Side-chain changes in a minibinder against a MaoC-like protein

The target is a bacterial MaoC-like domain-containing protein with the sequence: MARTFQVGDTFTHVRQCDRLRPVYYAGASGDYNPIHIDPEVGKLAGFDGVILQGLCTLGWAVEAVAVFVGDPGLVRRVRVRFSRPVLPEDTVTFQGRVTAIADGRLSTEVTATNQRGEPVLRGAVVETSLG

The starting design is an 80-residue minibinder with the sequence: GKLSFIANMERADGKKVIAEKLEENEKAVRIRVTFDGKETIYDVLMLDGLSPSQRLRGALDFVFLKFPGYKKVEVDIKED

A model of the two together, with the target as the first chain:
């Protein structure tokens, strides 16, 4: 362990959902739900086309913390609620804040907001080991 | 390090999914999934050369694919 962390530390991580990312993610994950692939299904569901898989957005939130702590292998707990889908061309800004350091664990709250100011995740918390 | 996990997930329909790693070997991660009171054992195949966190993520991806539609996800992870 070479890094020092403090309660109140913050960081920002930004990801964009490229136009075809839901299709590429379907291939990588096996999640071929038509709502991620066929724009007409997304439109029937009330969106402006396909939507990104929620697991991809969760993965980005975990990635934000993993980059901050320096090792994805230190992740020990993830809690999240999905509040809004991510759409192609959306930019999602993840903002993390260290809320607790105790018992060899670092707790980080993560907010995830699209370019329209709308939360795509709620109550996201990632805990990591301090190594 | 190998990693173990317990995932507690709640679907939008209110049903819960609990997934737990039981064991693993070179080719697969064995998990137990409890859904609607029923347990099922799955062997999730793994590509060669994956890190422990990649193997854990692959096992979780399988669960999310098999039992989609979550509104809440909570995963606890520990070293074996």
């Amino acid at each position: 362990m070479a890094r020092t962390f403090q309660v109140g530390d913050t960081f920002t991580h930004v990801r964009q959902c490229d136009r075809l990312r839901p299709v590429y993610y379907a291939g990588a994950s096996g999640d071929y739900n038509p709502i991620h692939i066929d724009p007409e299904v997304g439109k029937l569901a009330g969106f402006d086309g396909v939507i990104l898989q929620g697991l991809c957005t969760l993965g980005w939130a975990v990635e934000a913390v993993a980059v901050f702590v320096g090792d994805p292998g230190l992740v020990r707990r993830v809690r999240v609620r999905f509040s809004r889908p991510v759409l192609p061309e959306d930019t999602v800004t993840f903002q993390g804040r260290v809320t607790a350091i105790a018992d060899g664990r670092l707790s980080t709250e993560v907010t995830a907001t699209n370019q329209r100011g709308e939360p795509v995740l709620r109550g996201a918390v990632v805990e990591t080991s301090l190594g | 390090g190998k990693l173990s996990f317990i995932a507690n997930m709640e679907r939008a329909d209110g049903k819960k999914v609990i997934a737990e790693k039981l064991e693993e070997n070179e080719k697969a991660v064995r998990i137990r999934v409890t859904f609607d009171g029923k347990e099922t054992i799955y062997d999730v195949l793994m590509l060669d050369g994956l890190s422990p966190s990649q193997r854990l993520r692959g096992a979780l991806d399988f669960v999310f694919l098999k039992f989609p539609g979550y509104k809440k996800v909570e995963v606890d992870i520990k070293e074996d």

Nothing here rests on measurement; every structure and every effect on binding is predicted.

Under R57→V and V73→D, the binder's predicted affinity falls far below that of the starting design, which remains the incumbent, or best design so far. In the binder, R57 on helix 1 hydrogen-bonds to target Y25, and V73 on strand 5 pairs its backbone with target V80. The mutant cannot be placed reliably on the target, and either change could be responsible.

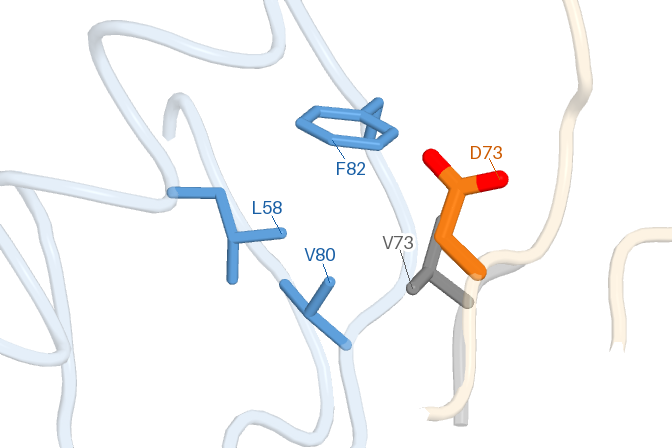
V73→D overlaid on the incumbent's pose, with the old side chain gray, the new one orange, and target L58, V80 and F82 blue. Throughout, dashed lines are the polar contacts of just the one model drawn; the text follows the consensus of the predictions, so the two can differ.

After K71→W and V73→E, the binder is predicted to hold the target far more loosely than the incumbent does. The original residues form backbone hydrogen bonds with target F82 and V80, respectively, whereas the mutant has no dependable binding mode. A carboxylate beside these hydrophobic residues is a plausible cause, although the tryptophan may contribute.

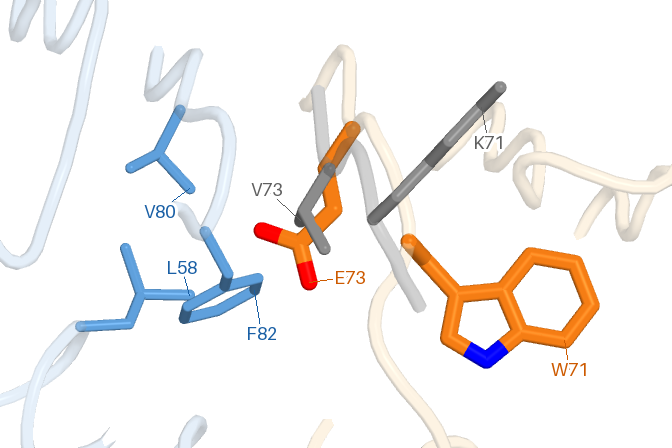
K71→W and V73→E overlaid on the incumbent's pose, beside target L58, V80 and F82.

Carrying K78→N, the modelled complex appears about as stable as the incumbent. On strand 5, a lysine that grazes target R76 gives way to an asparagine that hydrogen-bonds to target R105. This gain may be offset on the binder's helix, where R57 loses its bond to target Y25 and D61 its contact with target L55.

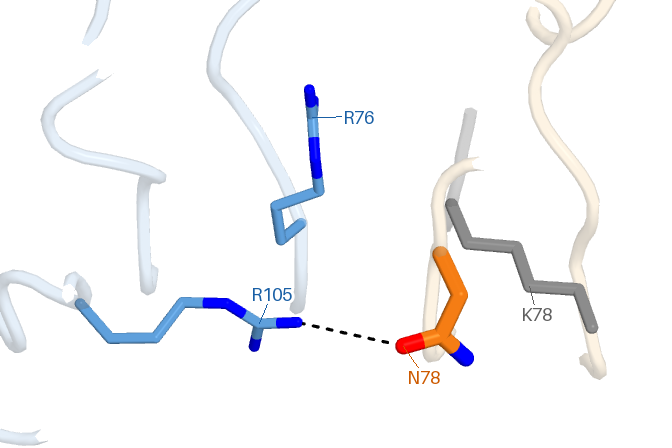
K78→N with target R76 and R105.

With R57→Q and K72→N, the binder is expected to grip the target much worse. The changes replace the arginine bonded to target Y25 and a lysine lying against the like-charged target R81. Any relief of that repulsion seems insufficient, but without a credible bound structure the contacts cannot explain the loss.

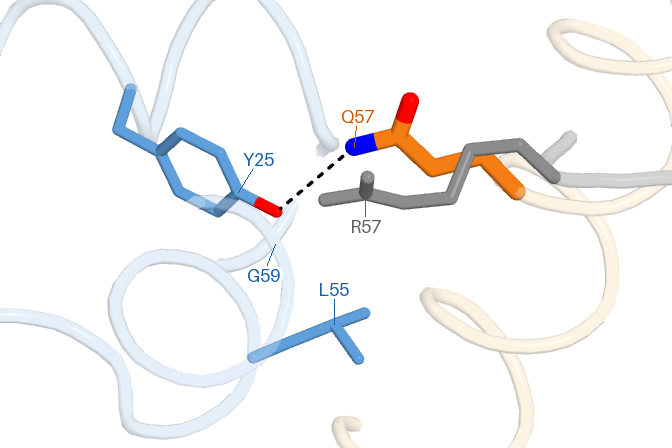
R57→Q with target Y25, L55 and G59.

Assuming the binder acquires V73→L and V75→L, the complex is predicted to be about as stable as before. Both leucines keep the strand's backbone bonds and add side-chain contact, with target V80 and V78 respectively, while binder E74 ceases to rest against target R79. Somewhat larger aliphatic residues thus seem tolerated, but the pair is not carried forward.

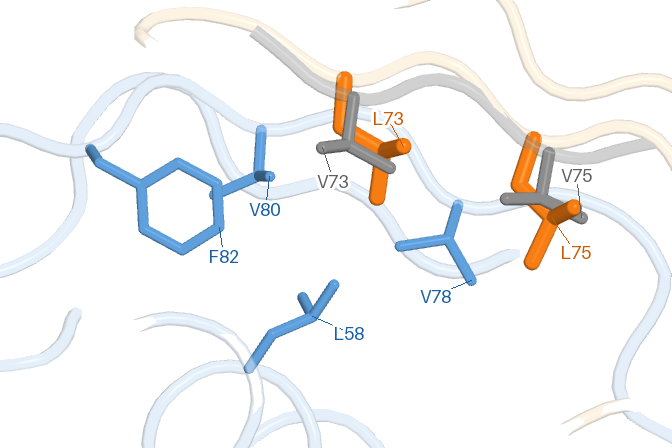
V73→L and V75→L among target L58, V78, V80 and F82.

Under V73→N alone, the computed affinity drops steeply. Valine pairs with target V80, but the asparagine mutant finds no convincing position on the target. Since asparagine is neutral and similar in size, the likely inference is that this site needs a nonpolar side chain comfortable in a β-strand.

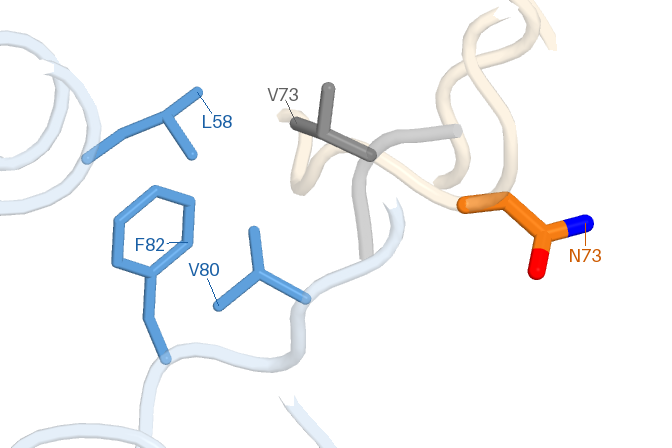
V73→N overlaid on the incumbent's pose, near target L58, V80 and F82.

After G58→R and V73→L, the binder is predicted to hold the target more tightly, and this mutant becomes the incumbent. On the helix, arginine brushes target A28 where glycine has no steady partner. The leucine adds side-chain contact to its backbone bond with target V80, and binder F64 now meets target F82. Fuller hydrophobic packing may help, but neither change is tested alone.

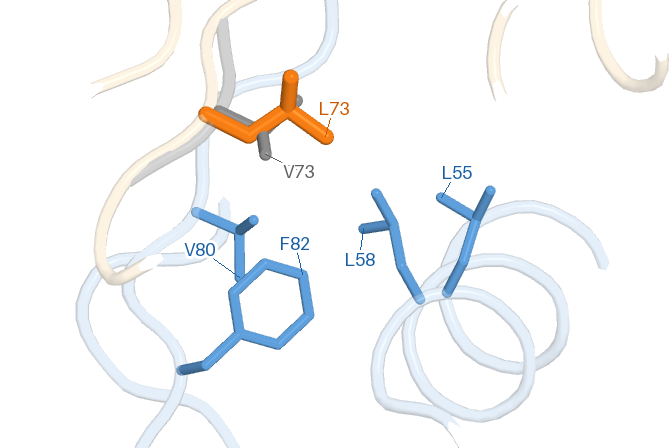
V73→L with target L55, L58, V80 and F82.

Carrying E74→K and V75→A, the modelled complex appears far less stable than the incumbent. Binder E74 forms a salt bridge with target R77 and lies against target R79, while binder V75 pairs with target V78; the mutant yields no trustworthy arrangement. Lysine probably repels the arginines, and alanine may weaken the strand.

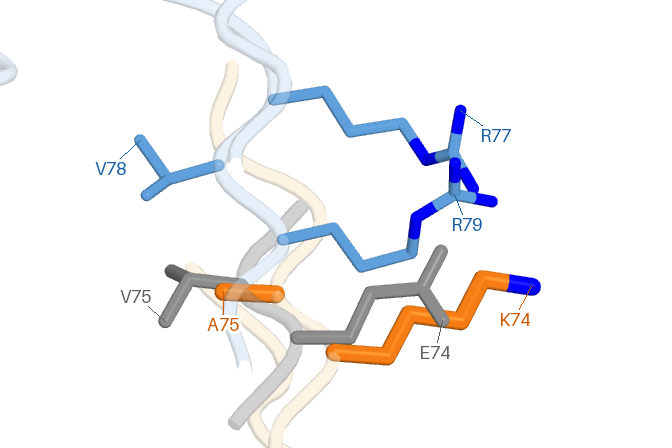
E74→K and V75→A overlaid on the incumbent's pose, beside target R77, V78 and R79.

With S53→W and L73→W, the binder's predicted grip is much worse. The helical serine only skims target P72 and G73, whereas the leucine sits against target V80. With both tryptophans present, the binding geometry becomes uncertain, perhaps because an indole ring is too bulky at one or both sites.

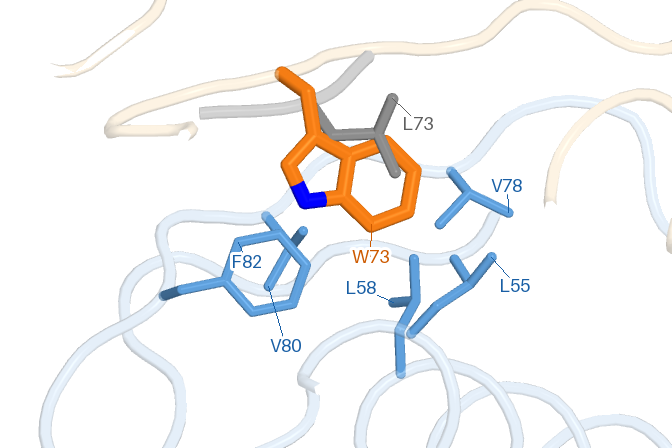
L73→W overlaid on the incumbent's pose, among target L55, L58, V78, V80 and F82.

Should the binder acquire R58→Q and E79→D, the complex is expected to stay about as stable, and the incumbent stands. Glutamine gives up the slight contact with target A28, while the shorter aspartate preserves the salt bridge to target R76. Binder L73 gains contact with target F82, possibly balancing contacts that the helix loses with target Y25, S29 and L55.

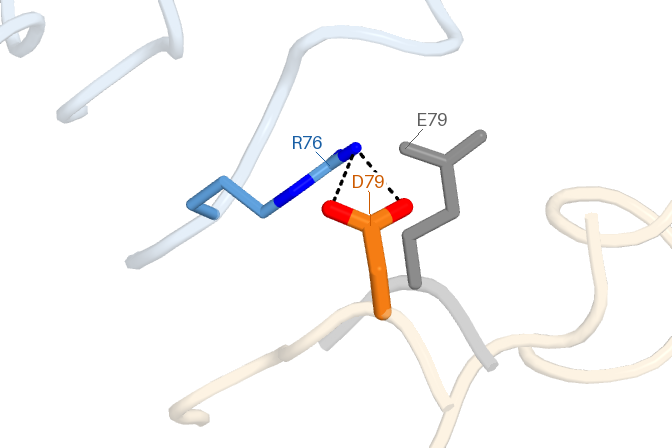
E79→D with target R76.

Under R57→F and D61→S, the predicted affinity rises, and both changes enter the incumbent. Phenylalanine trades hydrogen bonds to target Y25 and the L55 backbone for a seat against target L55, L58 and G59. Serine keeps only the aspartate's contact with target S29. Binder R58 now also meets target S29 and bonds to the backbone of target G27, although some packing is lost along strand 5. An aromatic ring plausibly suits this nonpolar patch, but the gain belongs to the pair.

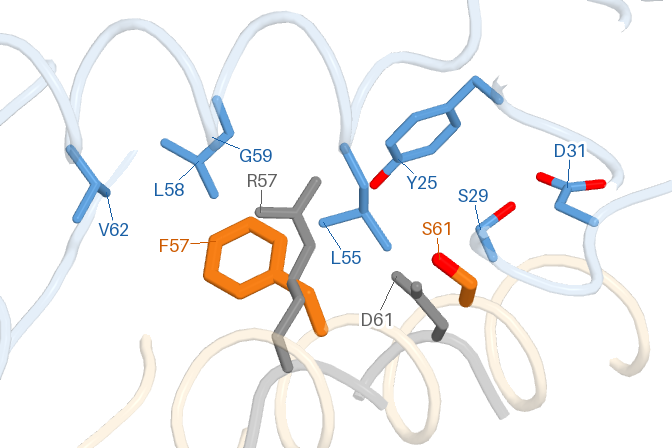
R57→F and D61→S with target Y25, S29, D31, L55, L58, G59 and V62.

After K71→Q and E79→W, the modelled binder holds on about as tightly as the incumbent does. Glutamine retains the backbone bond to target F82 and adds a hydrogen bond to target R81. Tryptophan replaces a marginal contact with target R76 by lying against target G73 and bonding to its backbone. These additions at the ends of the strand bring no evident benefit and are not kept.

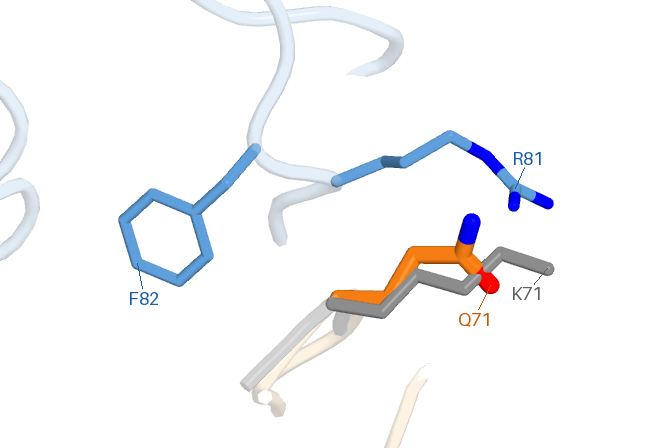
K71→Q with target R81 and F82.

Carrying L65→S, the predicted complex appears as stable as the incumbent, which stays in place. This helix position exchanges contact with target N33 for contact with target D31. Binder F64 parts from target L55 and F82, while binder F57 reaches target V62 and binder S61 bonds to target Y25, suggesting that the helix can resettle at little cost.

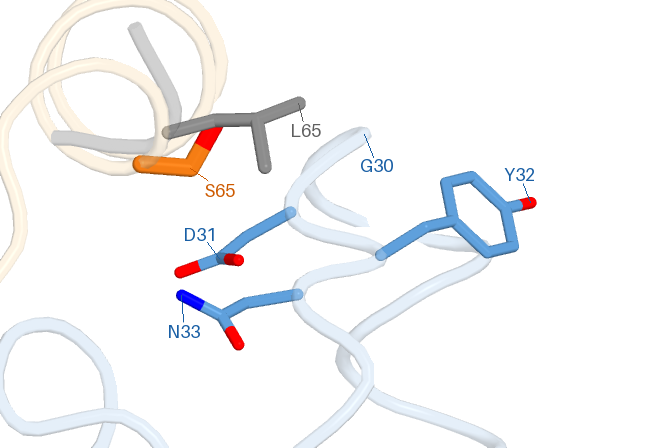
L65→S beside target G30, D31, Y32 and N33.

With F57→Y and E74→W, the binder is computed to grip the target far worse. Unlike the closely seated phenylalanine, tyrosine makes only glancing contact with target L55, G59 and V62. Tryptophan still touches target R77 but cannot form the glutamate's salt bridge. The loss may reflect a hydroxyl on a nonpolar patch, the missing charge, or both.

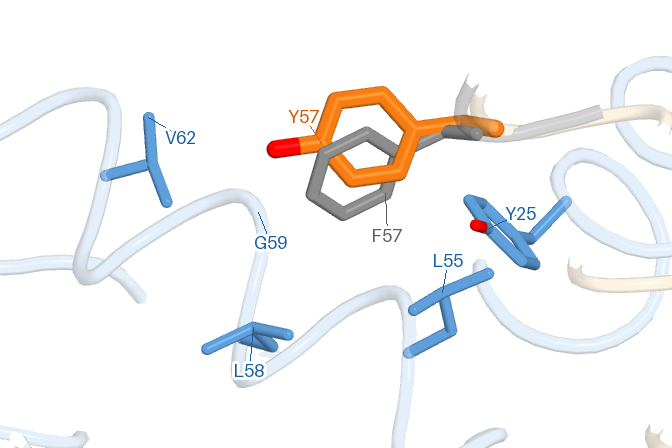
F57→Y with target Y25, L55, L58, G59 and V62.

Assuming the binder acquires F57→V and L60→P, the complex is predicted to be much less stable. Valine loses the ring's contacts with target L55, L58 and G59, and proline loses the leucine's light touch on target L55. Valine is probably too short to reach, while proline, lacking an amide hydrogen, may distort the helix.

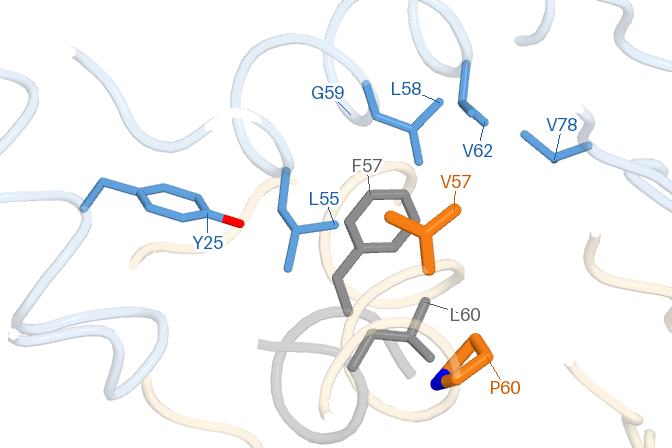
F57→V and L60→P with target Y25, L55, L58, G59, V62 and V78.

Under R58→Q and Y70→F, the computed affinity moves downward. Glutamine stays against target S29 but lacks the arginine's hydrogen bonds to the backbone of target G27 and A28. In a binder loop, phenylalanine loses the tyrosine's bond to the backbone of target G54 and scarcely reaches target F82. The arginine's lost bonds are a plausible cause, though this mutant does not isolate them.

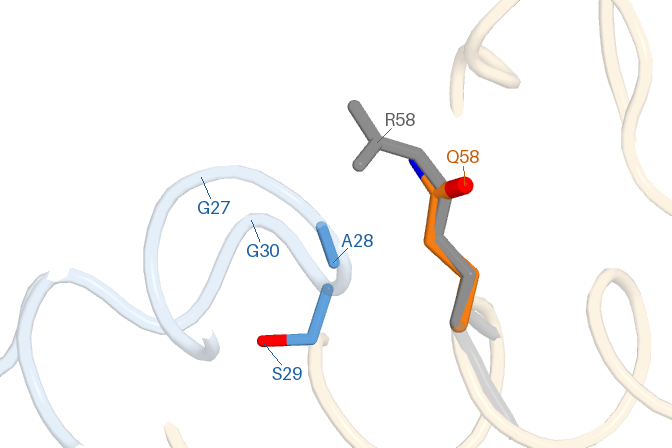
R58→Q with target G27, A28, S29 and G30.

After L60→V and D76→G, the binder is expected to hold the target far more loosely than the incumbent does. Valine makes firmer contact with target L55, but binder F57 loses its own contact there. Glycine abolishes the aspartate's salt bridge to target R77, and its flexibility may also loosen the paired strand.

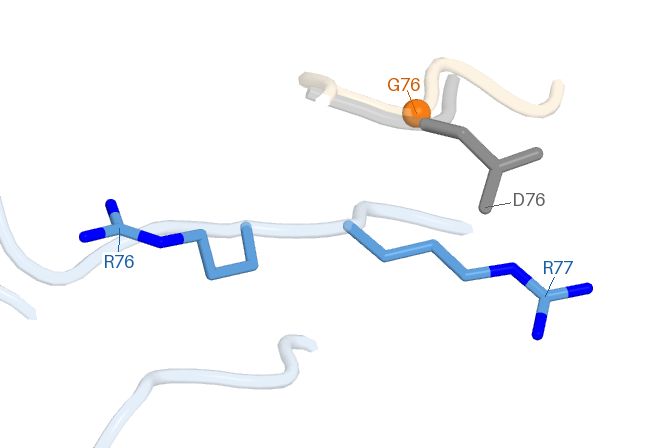
D76→G with target R76 and R77.

Carrying Y70→I, the modelled complex appears more stable, and this mutant becomes the incumbent. Isoleucine gives up the loop's hydrogen bond to target G54 and only grazes target F82, so that bond seems dispensable. Binder L73 and V75 meanwhile settle against target V80 and V78. The benefit may therefore be indirect, with a smaller loop residue letting the strand sit more closely.

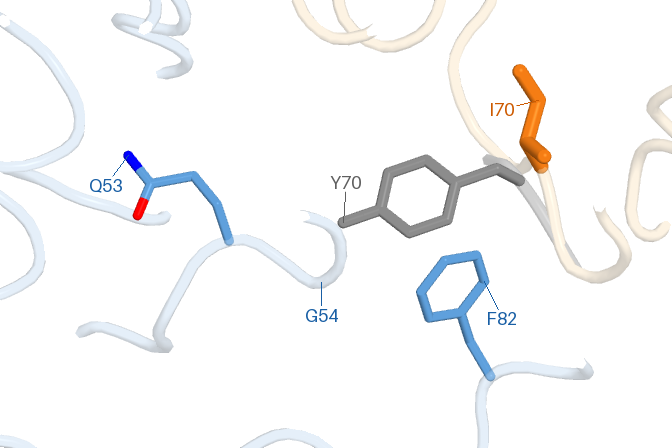
Y70→I with target Q53, G54 and F82.

With S61→Y and L73→A, the binder's predicted grip worsens greatly. Where serine touches only target S29, tyrosine also reaches target Y25, D31, Q53 and L55, hydrogen-bonding to S29 and D31. Alanine keeps the backbone bond to target V80 but loses the side-chain contact, and binder F57, R58 and V75 each shed a contact. Alanine may underfill its site, or tyrosine may wedge the helix away despite its own interactions.

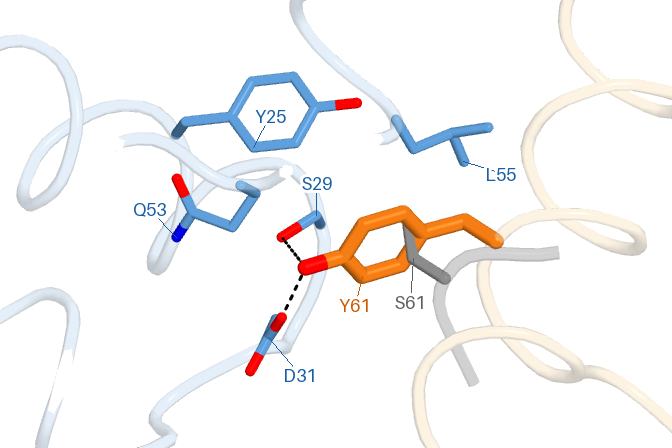
S61→Y with target Y25, S29, D31, Q53 and L55.

The best design of the series carries R57→F, G58→R, D61→S, Y70→I and V73→L, and is predicted to bind far better than the starting design. Its sequence is: GKLSFIANMERADGKKVIAEKLEENEKAVRIRVTFDGKETIYDVLMLDGLSPSQRLFRALSFVFLKFPGIKKLEVDIKED

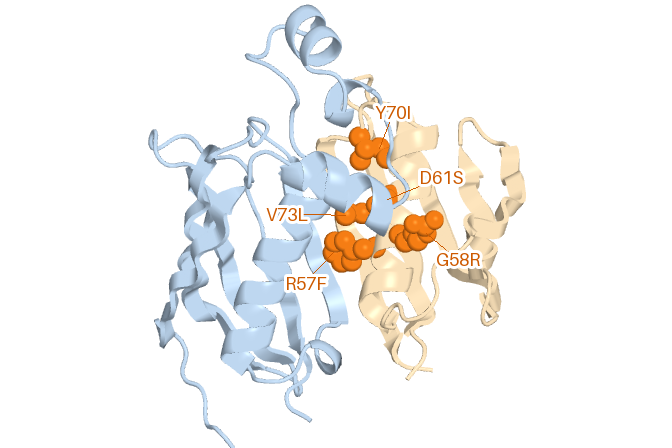
The whole final complex, with the target pale blue, the binder pale orange, and side chains that differ from the start as orange spheres.

The predictions favor a binder whose positions 71, 73, 75 and 77 pair, backbone to backbone, with target F82, V80, V78 and R76. Position 73 is best served by a medium aliphatic residue, valine or leucine, and position 75 accepts the same two. Acidic side chains at binder 74, 76 and 79 complement target R76, R77 and R79, although the charge at binder 79 appears replaceable.

On the binder's helix, the favored combination is F57 against target L55, L58 and G59, R58 bonded to the backbone of target G27 and A28, a small serine at 61 beside target S29, and F64 against target L55 and F82. Isoleucine is preferred to tyrosine at binder loop position 70, while positions 65, 71 and 78 tolerate neutral polar residues.

The predictions argue most directly against a polar residue at binder 73. On the weaker evidence of paired changes, they also disfavor alanine or tryptophan there, loss of the acids at 74 and 76, valine, glutamine or tyrosine at 57, a bulky ring at 61, and proline within the helix.